Antibody Fv design against an Acidobacteriota L7Ae-family protein

A phenylalanine on a helix, with an arginine one turn further along, is the most distinctive residue of this site. The target is a ribosomal protein L7Ae/L30e/S12e/Gadd45 domain-containing protein from an Acidobacteriota bacterium, possibly a single domain of it. All structures and binding effects described here were computed, not observed.

Target sequence: MTKDQAVASPETLFGFAVRARILLVGRDNIARARGRLHFVLVTEDLSANSRDEILEDFRHYPVVACYTSAELEKLLGVRNTKVVGFRKSTLAQSIYLALKEHRIHSPA

Starting Fv: VH: QVQLQQSGSELVRPGASVKLSCKASGYTFTNYFMHWVKQRPGQGLEWIGTIYFSDGGTYYDEKFKNKATLTVDTSSSTAFMQLSSLTSEDSAVYFCTRRPVIPEEGPGLQYWGQGTLVTVSA VL: QAVVTQESALTTSPGETVTLTCRSSTGAIDDENSVNWVQEKPDHFFTGLIGDTNKALPGVPARFSGSLIGHKAALTITGAQTEDESVYFCALANAVVAVFGGGTKLTVL

Folding the sequences together gives this model.
């Protein structure tokens, strides 16, 4: 899965994701998405208990673990956020591919 | 019906700049990417860069980041590409093509402009 | 940056099935990639044929199909017609980048 080396960096793609409004911030918004997400991102500084709860709650989505909450604030402009959903879109597909090495869960 | 109408051909001297346009007509959406593509004879298609039509955000191929500048005017549904410091290597046909952000609006590069010929001649 | 490679030329006859391929220098093309196929007719007339690897675009004749074969993307024309004589480009694309191949000139004799 390394053939698309011309893929823009995750950081660049995140800038477009914010502007295109494909982000759902927080567990409640993600729960209401009814399967409309391409994947869920959790931060690396999420507690083990919270991470286990999120993985169970959202086991039907692919999950990526990358960045601290502080890094997400810089990349996405979200404060005190440890979980973000990415709506189905070409942007979400591109980001999910770019973060392939950080995937921690893939449903069926 | 969506159409991408590009500006007319250009004959210019080396060192000059040129600004090409690509106007979308039909039902216009602001939530799409516009790609610009170069075609020289025998060279195939080269991707130059992409602009997010809604807010003008850009991303360029490294080869073109000091050659091309992409902009949009959302009120006229028109994207622009300025090519600077022209040389004979810039003589080509230039195309615009668009890609929706949301897959349900179209999965690929369905619509292409007719192309703009740029000829750089001393 | 990735280089996308296509056959430079292929020849077929009316009624035959022909397959054009698209390969990436950086690795296998698989189902997480998005491949687009476009046709160039004379006078720089481009039209999209296939998006997202295997989804025919509106108005595209049924004889055109996209697929993955091994580690490559493929465009198959089942029952080629004389008007299919064209140049065909593939693109490996994501939301903000599109990497084009060199194009395949298809001759239909």
């Amino acid at each position: 899965m390394t053939k698309d080396q011309a893929v823009a960096s995750p950081e660049t793609l995140f800038g477009f994701a914010v502007r295109a409004r494909i982000l759902l911030v927080g567990r409640d918004n993600i729960a209401r998405a009814r399967g409309r997400l391409h994947f869920v991102l959790v931060t690396e500084d999420l507690s083990a208990n919270s991470r286990d709860e999120i993985l169970e709650d959202f086991r039907h989505y692919p999950v990526v673990a990358c960045y601290t909450s502080a890094e997400l604030e810089k990349l996405l402009g979200v404060r005190n956020t440890k979980v973000v959903g990415f709506r189905k879109s070409t942007l979400a597909q591109s980001i999910y591919l770019a973060l392939k090495e950080h995937r921690i869960h893939s449903p069926a | 019906q969506v159409q991408l109408q590009q500006s007319g051909s250009e004959l210019v001297r080396p060192g000059a700049s040129v600004k090409l346009s690509c106007k979308a007509s039909g039902y216009t959406f602001t939530n799409y990417f516009m790609h610009w593509v170069k075609q020289r004879p025998g060279q195939g298609l080269e991707w130059i860069g992409t602009i997010y039509f809604s807010d003008g955000g850009t991303y360029y191929d490294e080869k073109f980041k000091n050659k091309a500048t992409l902009t949009v005017d959302t009120s006229s549904s028109t994207a622009f590409m300025q090519l600077s410091s022209l040389t004979s290597e810039d003589s080509a046909v230039y195309f615009c093509t668009r890609r929706p952000v949301i897959p349900e609006e179209g999965p690929g590069l369905q619509y292409w402009g007719q192309g703009t010929l740029v000829t750089v001649s001393a | 940056q990735a280089v996308v490679t296509q056959e430079s030329a292929l020849t077929t006859s009316p009624g035959e099935t022909v397959t054009l391929t698209c390969r990436s220098s950086t690795g296998a093309i698989d189902d997480e990639n998005s491949v687009n196929w476009v046709q160039e007719k004379p006078d720089h007339f481009f039209t999209g044929l296939i998006g997202d690897t295997n989804k025919a675009l509106p108005g595209v004749p049924a004889r055109f199909s996209g697929s993955l074969i091994g580690h490559k993307a493929a465009l198959t024309i089942t029952g080629a017609q004389t008007e299919d004589e064209s140049v065909y480009f593939c693109a490996l694309a994501n939301a903000v980048v599109a990497v084009f191949g060199g194009g395949t000139k298809l001759t239909v004799l």

HC and LC mark the binder's heavy and light chains, each numbered sequentially. The starting design covered that phenylalanine, target F16, with HC F33, Y52 and Y59 and LC V96, and served as the first lead.

The first variant was LC E32V, in CDR-L1. The glutamate had rested against target L97 and formed a salt bridge with target R103. Per the model, the change probably lowered affinity sharply. No reliable binding pose emerged. Valine could offer a greasy surface to the leucine but no charge to the arginine, suggesting that the salt bridge mattered.

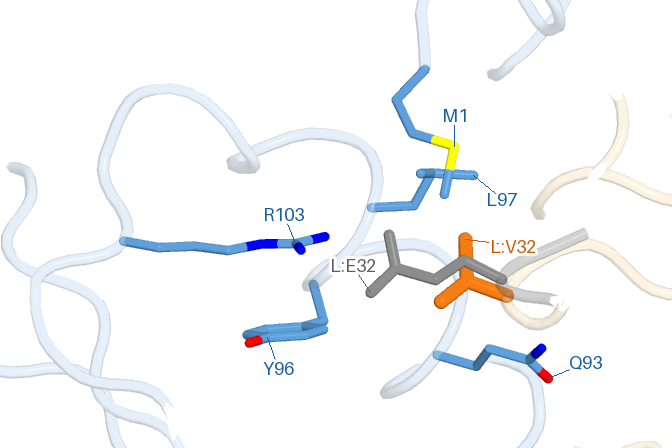
LC E32V near target Y96, L97 and R103, with the old side chain gray, the new one orange and target residues blue. Here and below, any dashes link polar atoms that lie close in one sampled model; the text goes by what most predictions agree on, which may be fewer bonds.

LC A28D changed a CDR-L1 alanine that had no consistent contact with the target. Compared with the current lead, it produced roughly equivalent predicted binding and was not kept. The aspartate only grazed target Q5, apparently too far out to contribute.

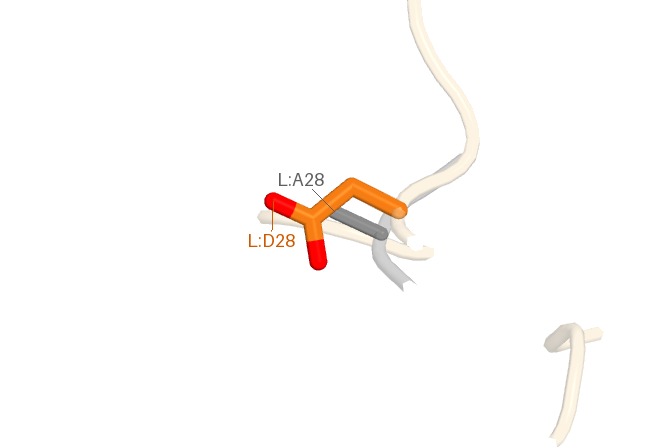
LC A28D, with no target residue close enough to be drawn.

LC G27T/I29E altered the two flanking residues, neither of which engaged the target steadily. With both installed, the Fv was predicted to be an inferior binder. Its pose was uncertain, and lost contacts do not explain the result. Removing a flexible glycine or charging a hydrophobic position may have disturbed the loop.

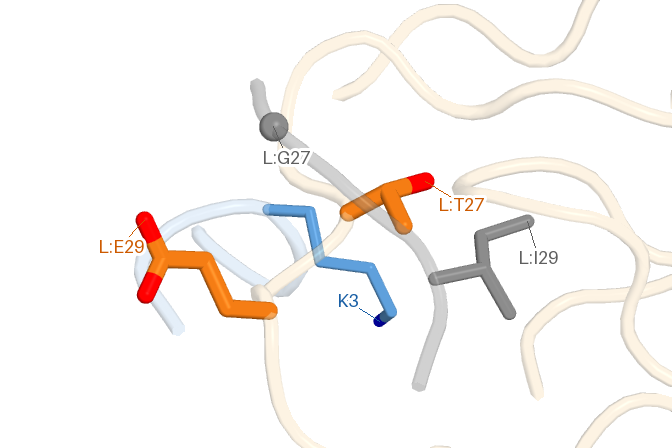
LC G27T/I29E near target K3.

HC D55E lengthened a CDR-H2 aspartate that lay against target R19 and formed a salt bridge with it. The model indicated that this probably reduced affinity. It could not place the variant with confidence. Since the charge was preserved, the extra methylene may have spoiled the geometry of the pair.

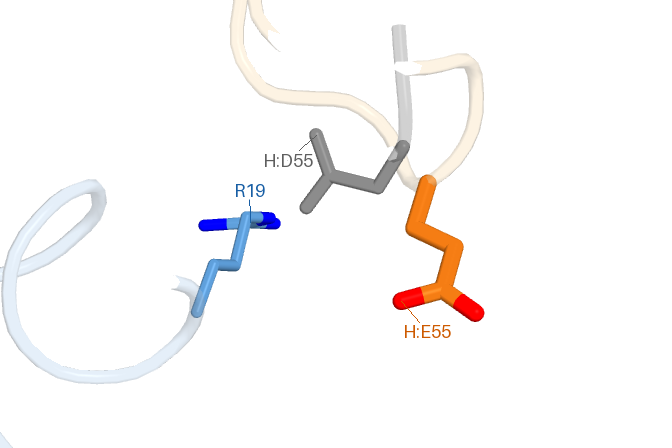
HC D55E beside target R19.

LC S34N replaced a CDR-L1 serine that made no lasting target contact. Against the current lead, it gave tighter predicted binding and was carried forward. The asparagine hydrogen-bonded to target Q93, its longer amide side chain presumably spanning a gap that serine could not.

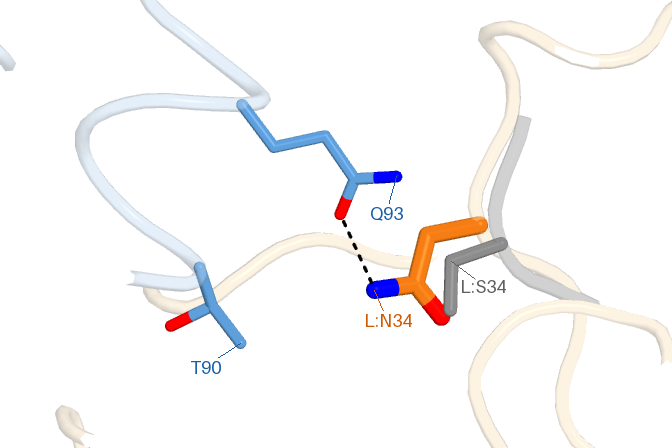
LC S34N with target T90 and Q93.

The next variant combined HC G56S with LC A95N. The CDR-H2 glycine had no regular contact, while the CDR-L3 alanine sat against target T90 and L91. With these installed, the Fv was expected to be a far inferior binder. No dependable pose was found. Asparagine may have crowded the alanine's space, or the HC turn may have needed glycine; the two effects were not separated.

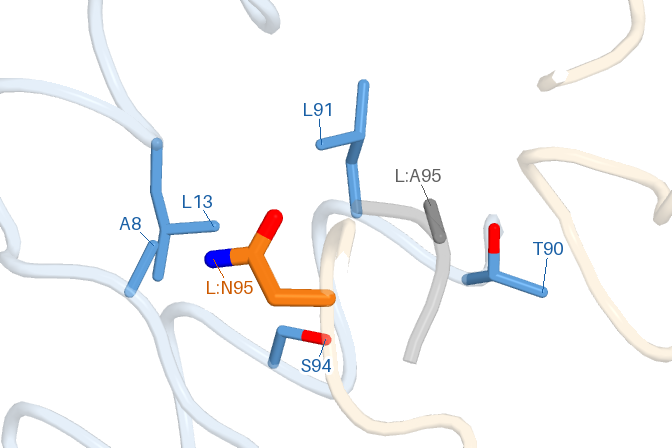
LC A95N among target L13, T90, L91 and S94.

HC I102L exchanged isomers in CDR-H3, where the isoleucine only brushed target K88. Per the model, this probably raised affinity, and the variant became the current lead. Leucine packed against target R87, although neighbouring HC P103 lost its packing on target S89. Branching one carbon further from the backbone likely suited the approach to the arginine's side chain.

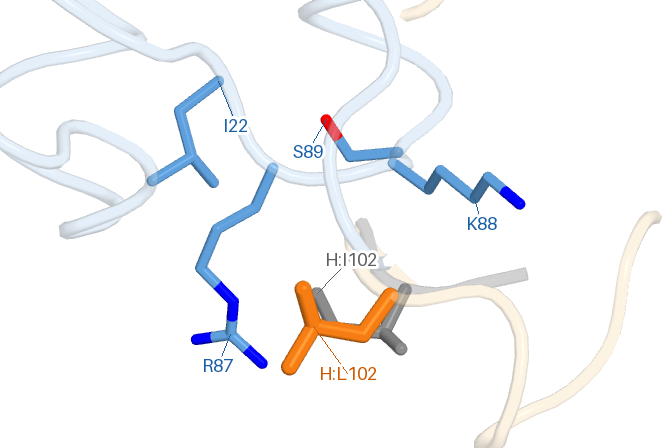
HC I102L with target I22, R87, K88 and S89.

HC Y52Q was paired with LC A95K. The CDR-H2 tyrosine had covered target F16, R19 and A20, and the alanine had touched target T90 and L91 while hydrogen-bonding through its backbone to target S94. Relative to the current lead, the pair produced much looser predicted binding. The complex had no trustworthy pose. Losing a broad aromatic surface or forcing lysine into a close-fitting spot could each have been responsible.

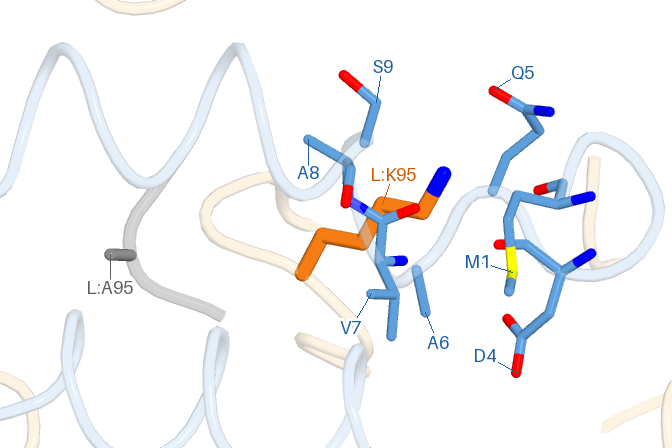
LC A95K beside target residues D4 through S9.

HC Y59V/L102I replaced a CDR-H2 tyrosine lying on target A8, T12 and F16, and reversed the change that had brought leucine against target R87. So modified, the Fv was predicted to be a poorer binder. Valine made no steady contact, and isoleucine merely skimmed target R87, K88 and S89. The reversal had already been the less favored option, so the tyrosine's own share remained unclear.

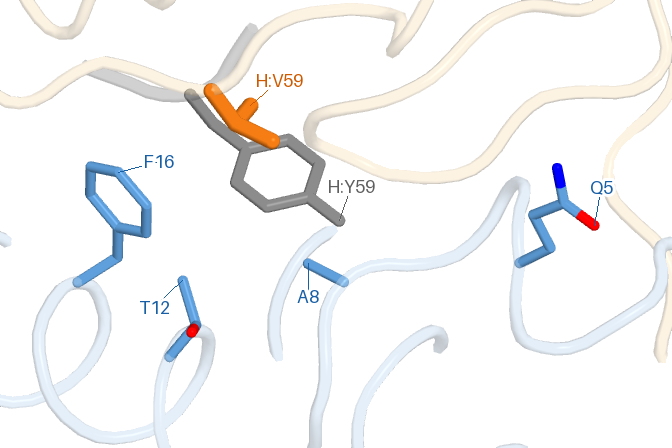
HC Y59V with target A8, T12 and F16.

LC E32I returned to the glutamate paired with target R103. According to the model, it probably caused a large drop in affinity. As with valine, no convincing pose was obtained. A bigger hydrophobic group evidently did not substitute for the acid, strengthening the inference that this position needed its charge.

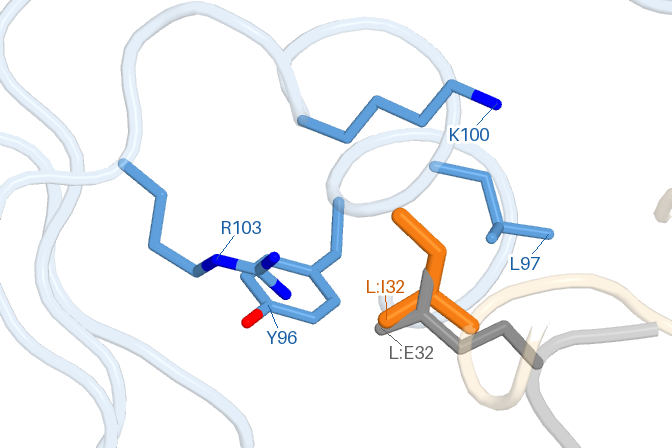
LC E32I with target Y96, L97, K100 and R103.

HC Y52R/Y59W changed both tyrosines around target F16, the first also touching target R19 and A20 and the second target A8 and T12. Compared with the current lead, this gave far looser computed binding. The model did not settle on a pose. Arginine may have been repelled by target R19, and tryptophan may have been too bulky, but neither was tested alone.

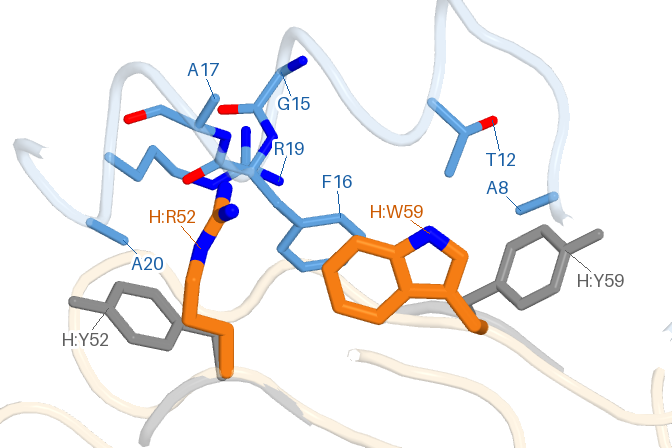
HC Y52R/Y59W with target A8, T12, F16, R19 and A20.

LC N94Y replaced a CDR-L3 asparagine that hydrogen-bonded to the backbone of target A6 and rested on target S94. With tyrosine installed, the Fv was predicted to be a comparable binder, and the change was not retained. The ring kept the S94 contact, but the hydrogen bond disappeared, as did LC A95's packing on target T90. The site seemed to tolerate the bulk without rewarding it.

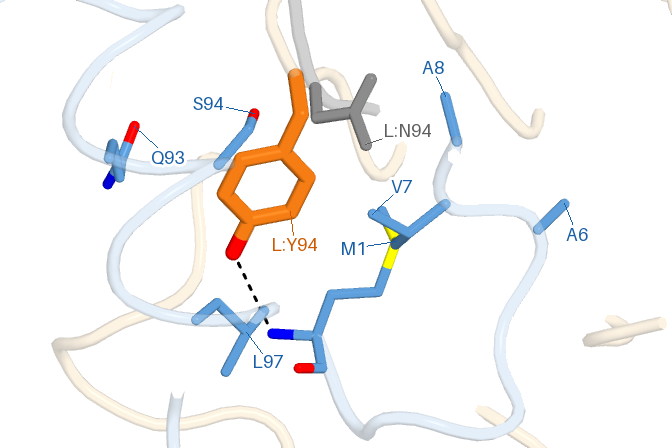
LC N94Y with target A6, S94 and L97.

HC P103F was combined with LC T53I. The CDR-H3 proline had only slight contact with target K88 and S89, and the CDR-L2 threonine had none that persisted. Per the model, the pair probably boosted affinity greatly, and it became the current lead. Phenylalanine packed across target K88, S89, T90 and Q93 and formed a backbone-to-backbone hydrogen bond with K88. Replacing proline frees a backbone NH, which may have enabled that bond. LC I53 still had no steady contact, so the phenylalanine was the likelier cause, though it was not isolated.

The surroundings shifted too. HC E104 gained a salt bridge to target R36, and HC Y52 traded its packing on target F16 for a hydrogen bond to the backbone of target R19. HC D55 lost its packing on R19, and HC V101 its backbone hydrogen bond with target T90.

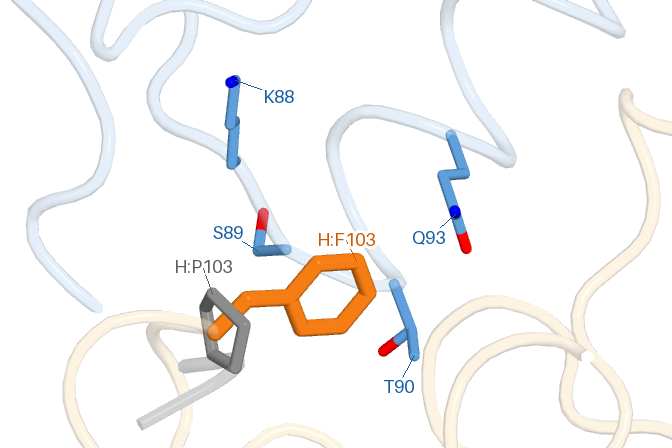
HC P103F with target K88, S89, T90 and Q93.

HC F103G with LC A95G removed the ring spanning target K88 to T90 and Q93, along with the methyl of an alanine whose backbone hydrogen-bonded to target T90 and S94. Against the current lead, the result was much looser predicted binding. HC G103 kept the backbone bond with K88 but none of the packing, and LC G95 kept only the S94 bond. HC E104 lost its bridge to target R36, while HC Y52 and D55 reverted to their earlier contacts. The K88 bond alone appeared insufficient, although the two changes shared the outcome.

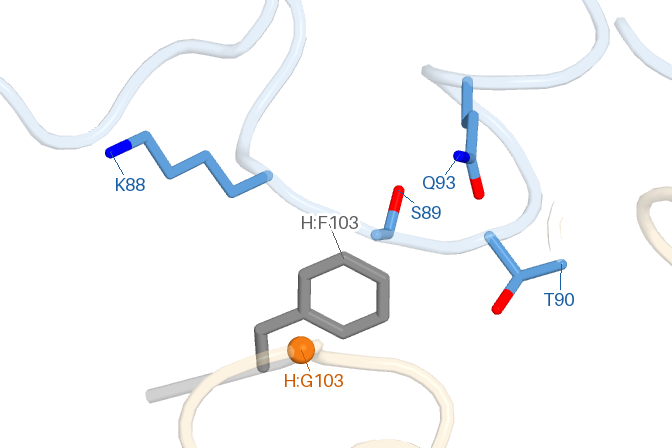
HC F103G with target K88, S89, T90 and Q93.

LC D30T/A95G paired the same alanine change, beside target T90 and S94, with one at a CDR-L1 aspartate lacking steady contacts. With both installed, the Fv was expected to be an about equivalent binder, and neither was kept. LC T30 found no stable partner. LC G95 retained both hydrogen bonds and added a backbone-to-backbone one with target T90, to which HC R99 also bonded. HC Y52 and D55 again resumed their earlier contacts. Glycine thus seemed tolerable here, pointing to HC F103G as the main cause of the preceding loss.

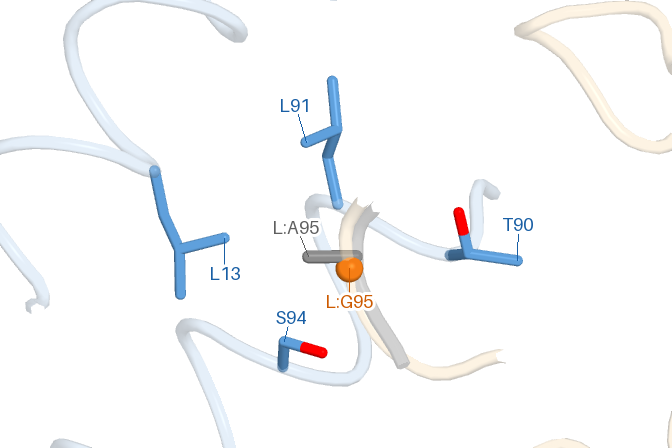
LC A95G with target L13, T90, L91 and S94.

The best design overall carried HC I102L/P103F and LC S34N/T53I. It had a confidently modelled interface and was predicted to bind far better than the start.

Final Fv: VH: QVQLQQSGSELVRPGASVKLSCKASGYTFTNYFMHWVKQRPGQGLEWIGTIYFSDGGTYYDEKFKNKATLTVDTSSSTAFMQLSSLTSEDSAVYFCTRRPVLFEEGPGLQYWGQGTLVTVSA VL: QAVVTQESALTTSPGETVTLTCRSSTGAIDDENNVNWVQEKPDHFFTGLIGDINKALPGVPARFSGSLIGHKAALTITGAQTEDESVYFCALANAVVAVFGGGTKLTVL

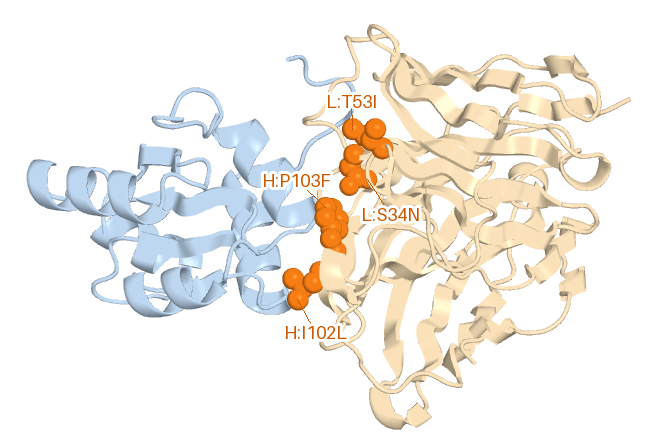
The final complex, with the target pale blue, the binder pale orange and side chains that differ from the start as orange spheres.

For this target, the predictions favored acids facing its arginines: glutamate at LC 32 for target R103, aspartate rather than glutamate at HC 55 for target R19, and HC E104, which ended up bridging target R36 and R87. In CDR-H3 they favored leucine at HC 102 against target R87 and an aromatic ring at HC 103 across the target's K88 to T90 loop. Target Q93 was well served by an amide at LC 34.

On evidence from combined changes only, they also favored keeping the tyrosines at HC 52 and 59 along the helix bearing target F16, and a small residue at LC 95, whose backbone could then reach target T90 and S94. The changes to avoid were hydrophobic replacements of LC E32, loss of the HC 103 ring and, more tentatively, larger polar side chains at LC 95 or the LC G27T/I29E pair.